# Fitting a helical minibinder to a bacterial GIY-YIG domain protein

This site on a bacterial GIY-YIG domain-containing protein posed a problem of mixed chemistry. Lysines and arginines lay among tyrosines, aliphatic side chains and a glutamate, spread over helices, strands and loops. The 88-residue minibinder had to cover nonpolar surface without leaving buried polar groups unpaired.

Target sequence: MKNYYVYIMSSKSGTLYVGMTNNVKRRAYQHKNHLIKGFTQKYSINRLLYVEIFSDPLSAIGREKQIKKWRREKKIELIDSENPAWKDLSEDWYEEDSSK

Starting binder: ETQVERFRRAADAYESGDRMAEALRILGIDPEAAENETARELVRLMADAFSRFAANGGEDEEEADDEAQEEFLDIDDLHDILRDDYPQ

In silico complex, binder last:
Amino acid sequence: MKNYYVYIMSSKSGTLYVGMTNNVKRRAYQHKNHLIKGFTQKYSINRLLYVEIFSDPLSAIGREKQIKKWRREKKIELIDSENPAWKDLSEDWYEEDSSK
Amino acid sequence: ETQVERFRRAADAYESGDRMAEALRILGIDPEAAENETARELVRLMADAFSRFAANGGEDEEEADDEAQEEFLDIDDLHDILRDDYPQ
């Protein structure tokens, strides 16, 4: 079974980015390392704040479009509902230095 | 070849001949090989997103004043799904 992810990431300045992917670990890595041209490269998107999971790509696309239309305040309400501490959900995904 | 270079090559082919199928094939997507309704819809969405990407000179539009994003899909997201989950 394949999973599709709708996610919200942010910059340190608080700019929010809504995206959709079939591999959220790979996609977040690409954003954090500026491997994707466009919006996220311009704004230094680097924290993963919210993820929803779907089994159907068209359903995930529909949800992404819905969230993209929201004003910032409503996106913040969604993040607050699941991640009130606003922690980077991907913080430990890429740890390679055990002497940290 | 980087993904950015591949997308640029596809955009150049589209702009020079207005040939969406050729541009998609440069990206590794054969629009005539879609085997089910979901794959066909994904290809249609990809074509629509790509036409906007090419029309903007390969750049995203600026965000709205109230910080709402454009409702249009990111072409990289659609490309990943088609490449990974709906290969030829």
């Amino acid at each position: 079974m394949k999973n599709y992810y709708v996610y919200i990431m942010s910059s340190k300045s608080g700019t929010l980015y809504v995206g959709m992917t079939n591999n959220v670990k790979r996609r977040a890595y690409q954003h954090k390392n500026h491997l994707i041209k466009g919006f996220t490269q311009k704004y230094s998107i680097n924290r993963l704040l919210y993820v929803e999971i779907f089994s159907d790509p068209l359903s995930a696309i529909g949800r992404e479009k819905q969230i993209k239309k929201w004003r910032r305040e409503k996106k913040i309400e969604l993040i607050d509902s699941e991640n009130p501490a606003w922690k980077d959900l991907s913080e430990d995904w890429y740890e390679e230095d055990s002497s940290k | 070849e980087t993904q950015v270079e591949r997308f640029r090559r596809a955009a150049d082919a589209y702009e020079s001949g207005d040939r969406m199928a050729e541009a998609l094939r440069i990206l590794g997507i054969d629009p005539e090989a879609a085997e089910n309704e979901t794959a066909r819809e994904l290809v249609r969405l990809m074509a629509d997103a790509f036409s906007r990407f090419a029309a903007n000179g390969g750049e995203d539009e600026e965000e709205a004043d109230d910080e709402a994003q454009e409702e249009f899909l990111d072409i990289d997201d659609l490309h990943d799904i088609l490449r990974d989950d709906y290969p030829q």

Every structure and outcome here came from computation, and no binding was tested experimentally.

In the starting model, binder helix 4 rested against target Pro57, Leu58 and Ile61. Helix 5 supplied the remaining interface, with nonpolar contacts from Leu73, Leu78 and Ile81 and aspartates that paired with target Lys2, Arg26 and Arg27. Each mutant was made from the best design so far and compared with it.

## 1. R83Y

R83Y made predicted binding much weaker. Binder Arg83, in helix 5, had sat near the like charge of target Arg26, yet removing that apparent repulsion left the binder without a reliable placement. The contacts did not explain the loss.

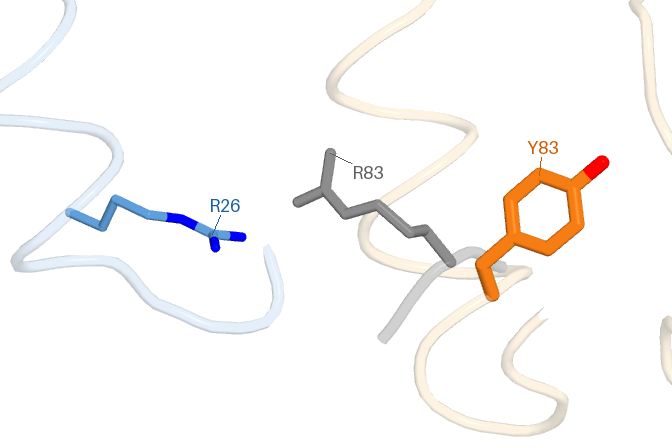
R83Y beside target Arg26, with the old side chain in gray, the new one in orange and the target in blue. These views use one predicted model apiece and draw its polar contacts as dashes; the discussion ignores those that don't recur across predictions.

## 2. V4L+D84G

The calculation strongly disfavored V4L+D84G. Binder Val4, in helix 1, had no lasting contact with the target, whereas Asp84 had hydrogen-bonded to target Asn22 and formed a salt bridge with Arg26. No convincing complex emerged. Glycine removed the carboxylate and may have loosened helix 5, although the substitutions were not tested separately.

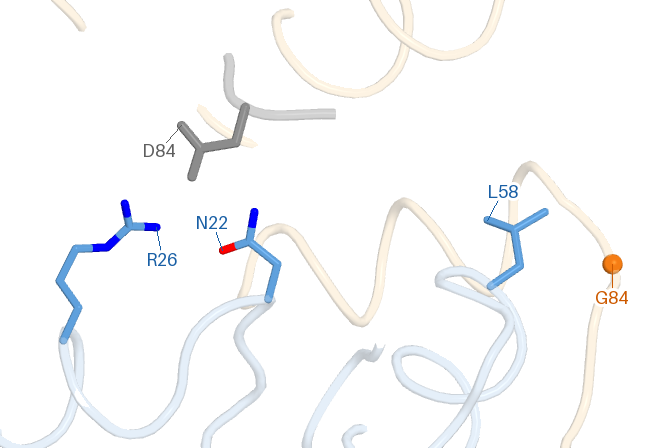
D84G, overlaid on the earlier pose, with target Asn22, Arg26 and Leu58.

## 3. D85E

With D85E, predicted binding was far weaker. Binder Asp85 had lain against target Lys2 and Tyr4, forming a salt bridge to the first and a hydrogen bond to the second. Glutamate kept the charge, but the binding mode became uncertain, suggesting that side-chain length mattered here.

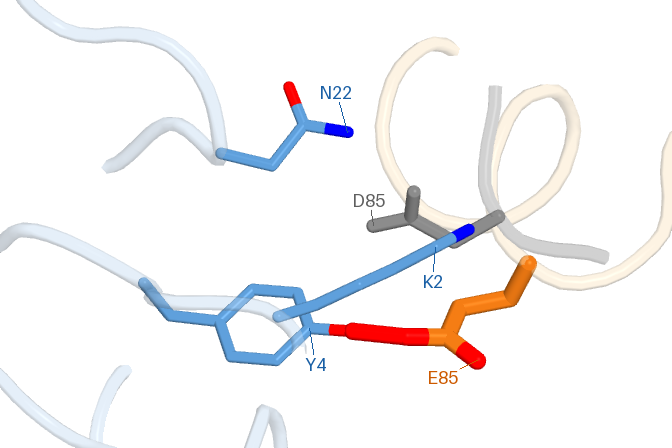
D85E with target Lys2, Tyr4 and Asn22.

## 4. E71R+D85N

E71R+D85N was disfavored by the calculation. Binder Glu71, in helix 5, had no regular partner on the target. Asparagine at 85 kept roughly the shape of aspartate but lacked the charge that had paired with target Lys2. The mutant could not be placed with confidence, and either substitution may have contributed.

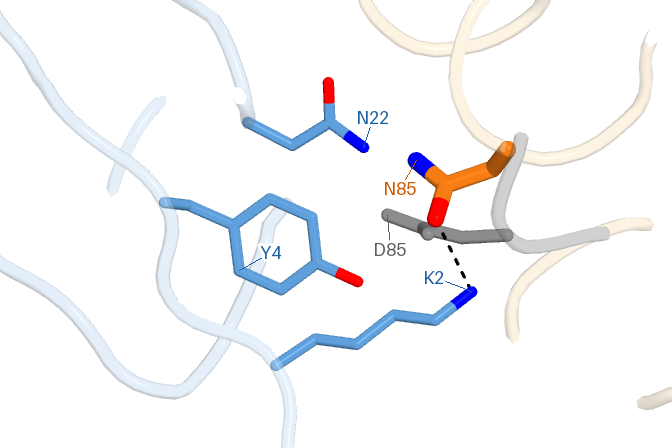
D85N near target Lys2, Tyr4 and Asn22.

## 5. Q69L

Predicted binding weakened with Q69L. Binder Gln69, in helix 5, had only grazed target Tyr17, so its contacts gave little reason for the poorly defined complex obtained with leucine. The starting sequence remained the best design so far.

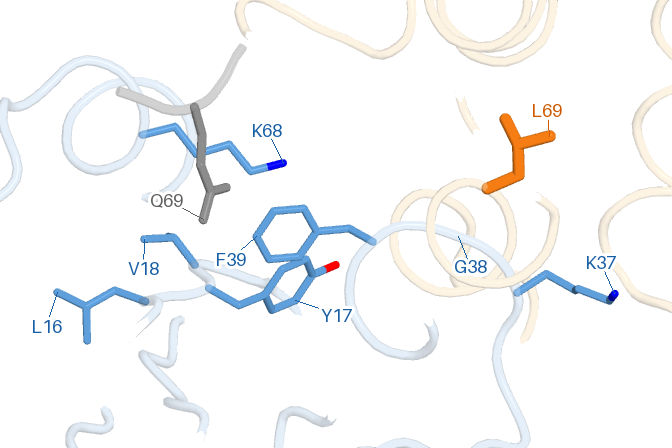
Q69L, overlaid on the earlier pose, with target residues including Tyr17, Gly38, Phe39 and Lys68.

## 6. R83W+D84Q

R83W+D84Q gave much weaker predicted binding. Tryptophan removed the binder's positive charge near target Arg26, while glutamine removed the carboxylate that had paired with that arginine. No dependable pose was found. Both aromatic replacements at 83 had now fared badly, though here the change at 84 confounded the reading.

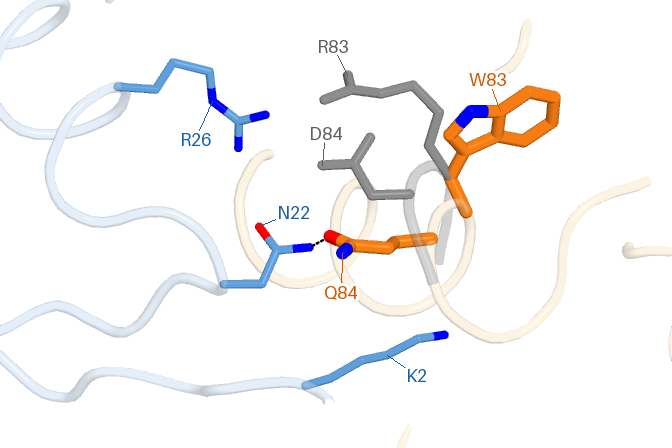
R83W+D84Q with target Lys2, Asn22 and Arg26.

## 7. L73E

The calculation strongly favored L73E, which became the best design so far. Binder Leu73 had leaned on target Ile61 and Lys65. The binder now shifted, and Glu73 lay against target Tyr17 and Ile36, hydrogen-bonding to Tyr17 and the backbone of Phe39. A carboxylate can accept hydrogen bonds from both hydroxyl and backbone NH groups, and these directional interactions probably anchored the new pose.

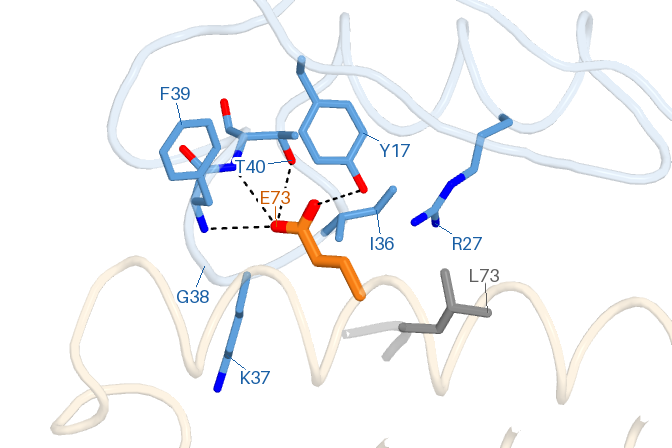
L73E, with the old binder overlaid on the new pose, among target Tyr17, Ile36, Phe39 and Thr40.

## 8. E73F

E73F sharply weakened predicted binding. The binder moved again, and its Phe73 touched target Tyr17 and Phe39 but could not reproduce the glutamate's hydrogen bonds. Elsewhere, binder Asp76 gained contact with target Phe39 and binder Asp77 bonded to the target's Met20 backbone, without making up the difference. As with leucine, nonpolar contact seemed a poor substitute for hydrogen bonding, and Glu73 stayed.

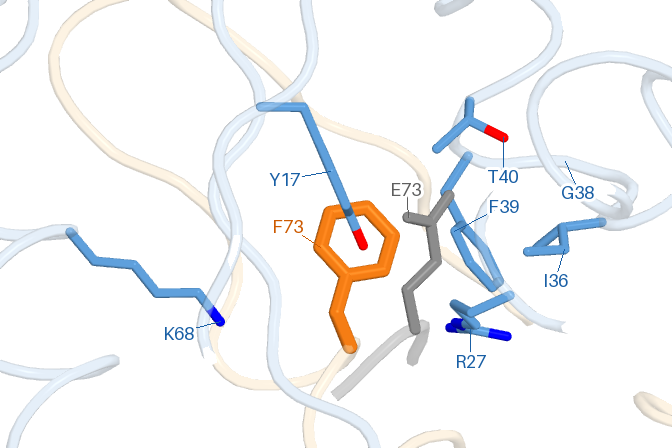
E73F with target Tyr17, Ile36, Phe39 and Thr40.

## 9. D77E+D80E

Predicted binding grew stronger with D77E+D80E, and both substitutions were carried forward. Binder Asp77 had touched target Met20 and paired with Arg27. Glu77 lay along target Gly19 and Met20 and hydrogen-bonded to Tyr7, Tyr17 and the Met20 backbone, while remaining near the like charge of Glu64.

Binder Asp80 had scarcely reached target Asn22 and Arg26 in the shifted pose, whereas Glu80 hydrogen-bonded to target Thr21 and formed salt bridges with Arg26 and Arg27. The extra methylene apparently brought each carboxylate within reach of new partners, but their separate contributions were unknown.

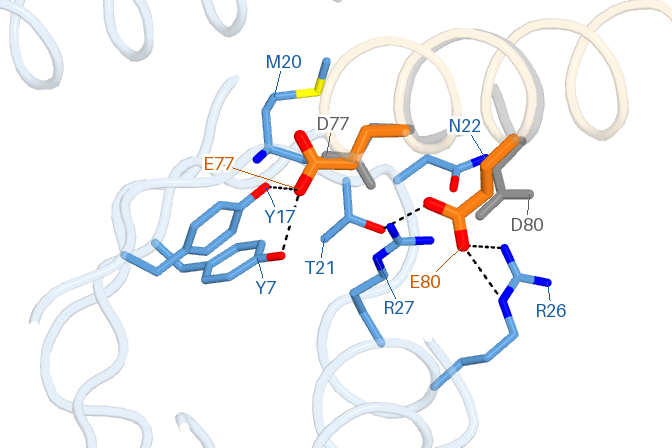
D77E+D80E with target Tyr7, Tyr17, Met20, Thr21, Arg26 and Arg27.

## 10. E77D+L78I

The calculation disfavored E77D+L78I. Shortening binder residue 77 gave a salt bridge to target Arg27 but cost the hydrogen bonds to Tyr7, Tyr17 and the Met20 backbone. Binder Ile78 only brushed target Ile61, which leucine had packed against, and binder Asp66 lost its hold on target Phe39, Lys42 and Tyr43. The result fitted a need for reach at 77, although the altered branching at 78 could also have mattered.

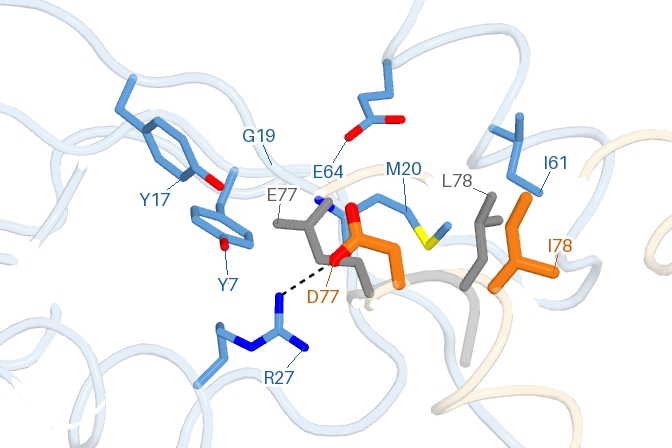
E77D+L78I with target Tyr7, Tyr17, Met20, Arg27 and Ile61.

## 11. D85R

D85R led to weaker predicted binding. Binder Arg85 still hydrogen-bonded to target Tyr4 and also reached Pro57, but it could not pair with Lys2. Binder Asp84 took over that lysine and gave up target Arg26. Together with the glutamate and asparagine mutants, this suggested that position 85 suited a side chain both short and acidic.

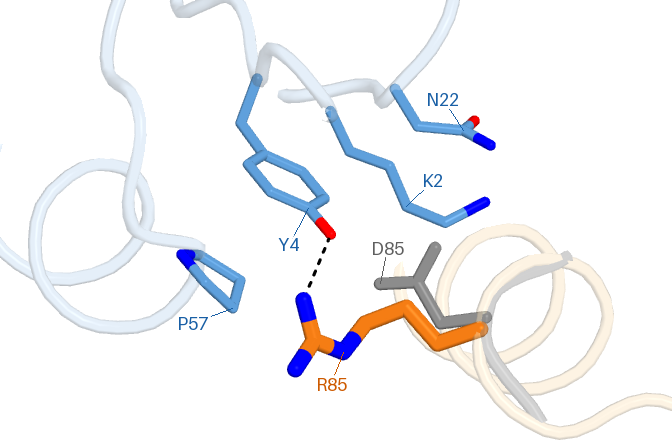
D85R with target Lys2, Tyr4, Asn22 and Pro57.

## 12. Q69L+D76L

Q69L+D76L was favored by the calculation and became the best design so far. Binder Gln69 by now rested on target Gly38 and Phe39, and leucine extended that contact to Lys42. Further along helix 5, Leu76 traded the aspartate's salt bridge with target Arg27 for glancing contact with Arg27, Ile36 and Lys37.

Q69L alone had been disfavored in the starting design. The intervening shift may have given leucine a suitable surface to cover, but the gain could also have come from D76L.

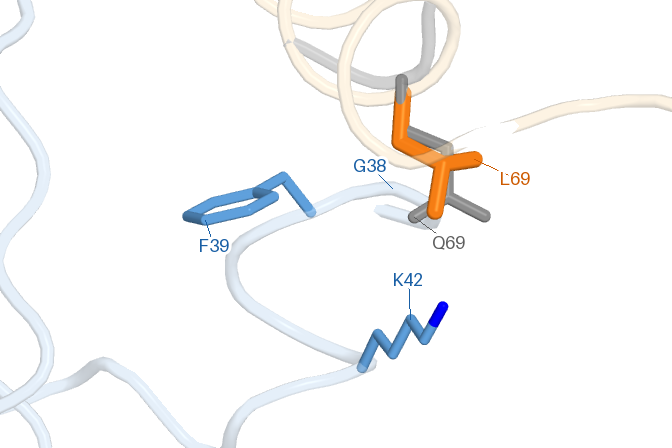
Q69L with target Gly38, Phe39 and Lys42.

## 13. F72D+D84T

Predicted binding was much weaker for F72D+D84T. Binder Phe72, in helix 5, had only skimmed target Lys37, and aspartate there found no stable partner. Binder Thr84 kept a hydrogen bond to target Asn22 but lost the salt bridge to Arg26, and binder Glu77 lost its bond to target Tyr17. The missing charge at 84 was a plausible cause, as was placing an aspartate, a poor helix former, at 72.

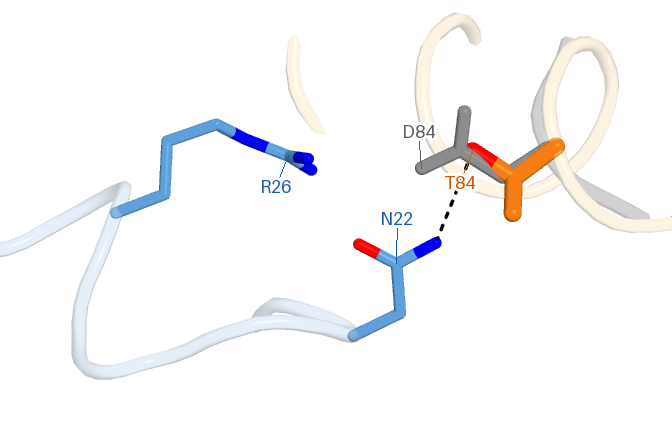
D84T with target Asn22 and Arg26.

## 14. E41A+L42Y

E41A+L42Y, in helix 4, weakened predicted binding. Binder Ala41 retained little of the glutamate's contact with target Leu58. Binder Tyr42 settled against target Met20 and Ile61, whereas leucine had only lightly met Leu58 and Ile61. Helix 4 gained other contacts, but on helix 5, Leu69 left target Gly38 and Lys42, and Glu77 left target Gly19. Closer packing of one helix may have come at the other's expense.

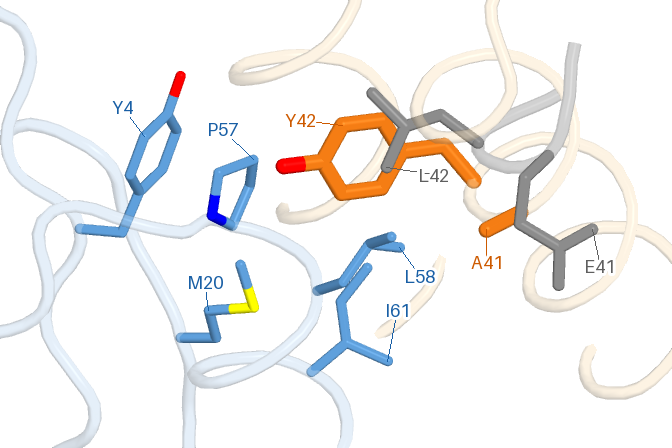
E41A+L42Y with target Met20, Pro57, Leu58 and Ile61.

## 15. E73Y+D84Q

E73Y+D84Q was heavily disfavored by the calculation. Binder Tyr73 contacted target Tyr17, His31 and Ile36 but lacked the hydrogen bonds that Glu73 had by then made to the target's Phe39 and Thr40 backbone and Thr40 side chain. Binder Gln84 still bonded to target Asn22, without the salt bridge to Arg26. Either lost carboxylate could have accounted for the decline.

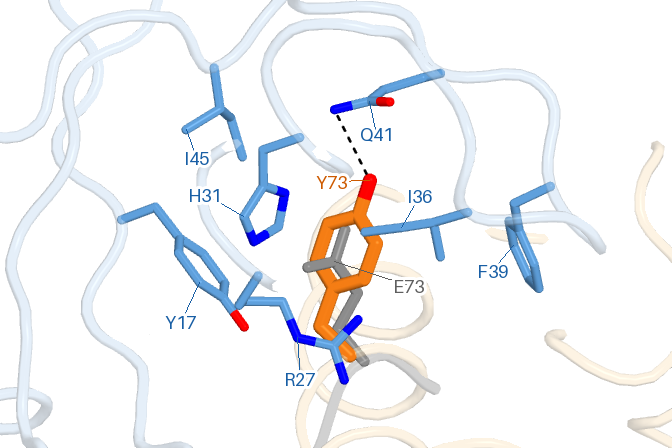
E73Y with target Tyr17, His31, Ile36 and Phe39.

## 16. L69N+E77Y

For L69N+E77Y, predicted binding was weaker. Binder Asn69 stayed on target Gly38 and Phe39 but no longer reached Lys42. Binder Tyr77 lay against target Met20 and Ile61 and replaced the like-charge approach to Glu64 with a hydrogen bond. However, it gave up the bonds to target Tyr7, Tyr17 and the Met20 backbone, as well as the salt bridge that Glu77 had by then formed with target Arg27. That network may have outweighed the repulsion, though L69N could have shared the blame.

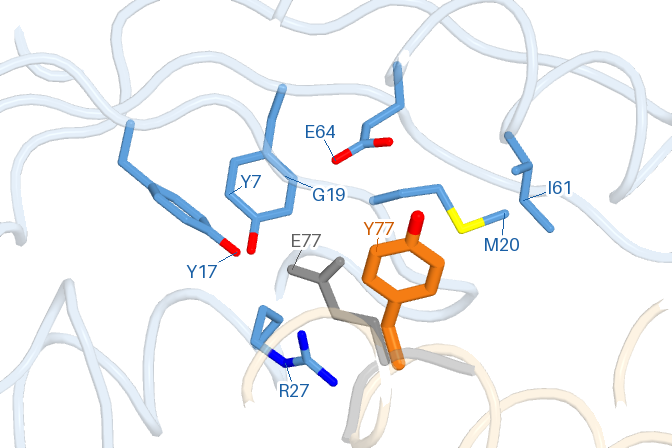
E77Y with target Tyr7, Tyr17, Met20, Arg27, Ile61 and Glu64.

## What this target wants from a binder

The best design overall carried Q69L+L73E+D76L+D77E+D80E. Its interface was modelled with confidence, and its predicted binding was much stronger than that of the starting design.

Final binder: ETQVERFRRAADAYESGDRMAEALRILGIDPEAAENETARELVRLMADAFSRFAANGGEDEEEADDEALEEFEDILELHEILRDDYPQ

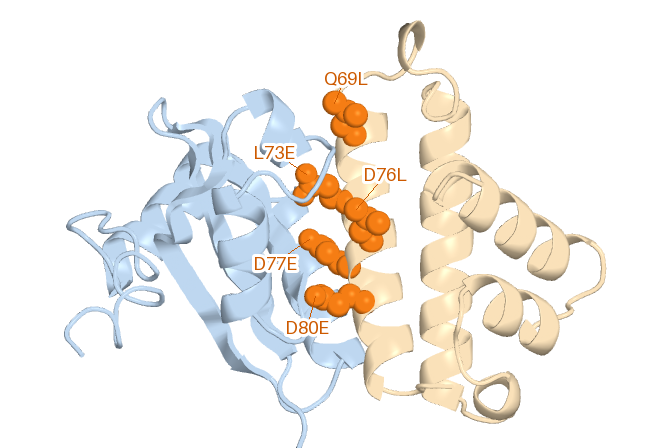
The final complex, with the target in pale blue, the binder in pale orange and the substituted side chains as orange spheres.

The predictions favored a helix presenting carboxylates, each with the reach to meet its partners. The clearest case was glutamate at binder position 73, which bonded to target Phe39 and Thr40 and did far better than leucine or phenylalanine. Glutamates at 77 and 80 were favored as a pair, the first facing target Tyr7, Tyr17 and Met20, the second Thr21 and Arg26. Aspartate was preferred at 85, against target Lys2 and Tyr4. It also appeared useful at 84, against target Asn22 and Arg26, although that position was never changed alone.

Around these acids, the favored model kept aliphatic packing: binder Leu69 on target Phe39, binder Leu45 and Leu78 on target Ile61, and binder Ile81 on target Tyr4 and Met20.

The predictions argued against aromatic residues at 73 or 83 and against lengthening or reversing the acid at 85. Less directly, through double mutants, they disfavored removing the acid at 77, 84 or 85, placing aspartate at 72, and reshaping positions 41 and 42. Mutants that relieved the like-charge approach at 77 or 83 all fared worse, so an apparent repulsion alone was a poor reason to replace a residue.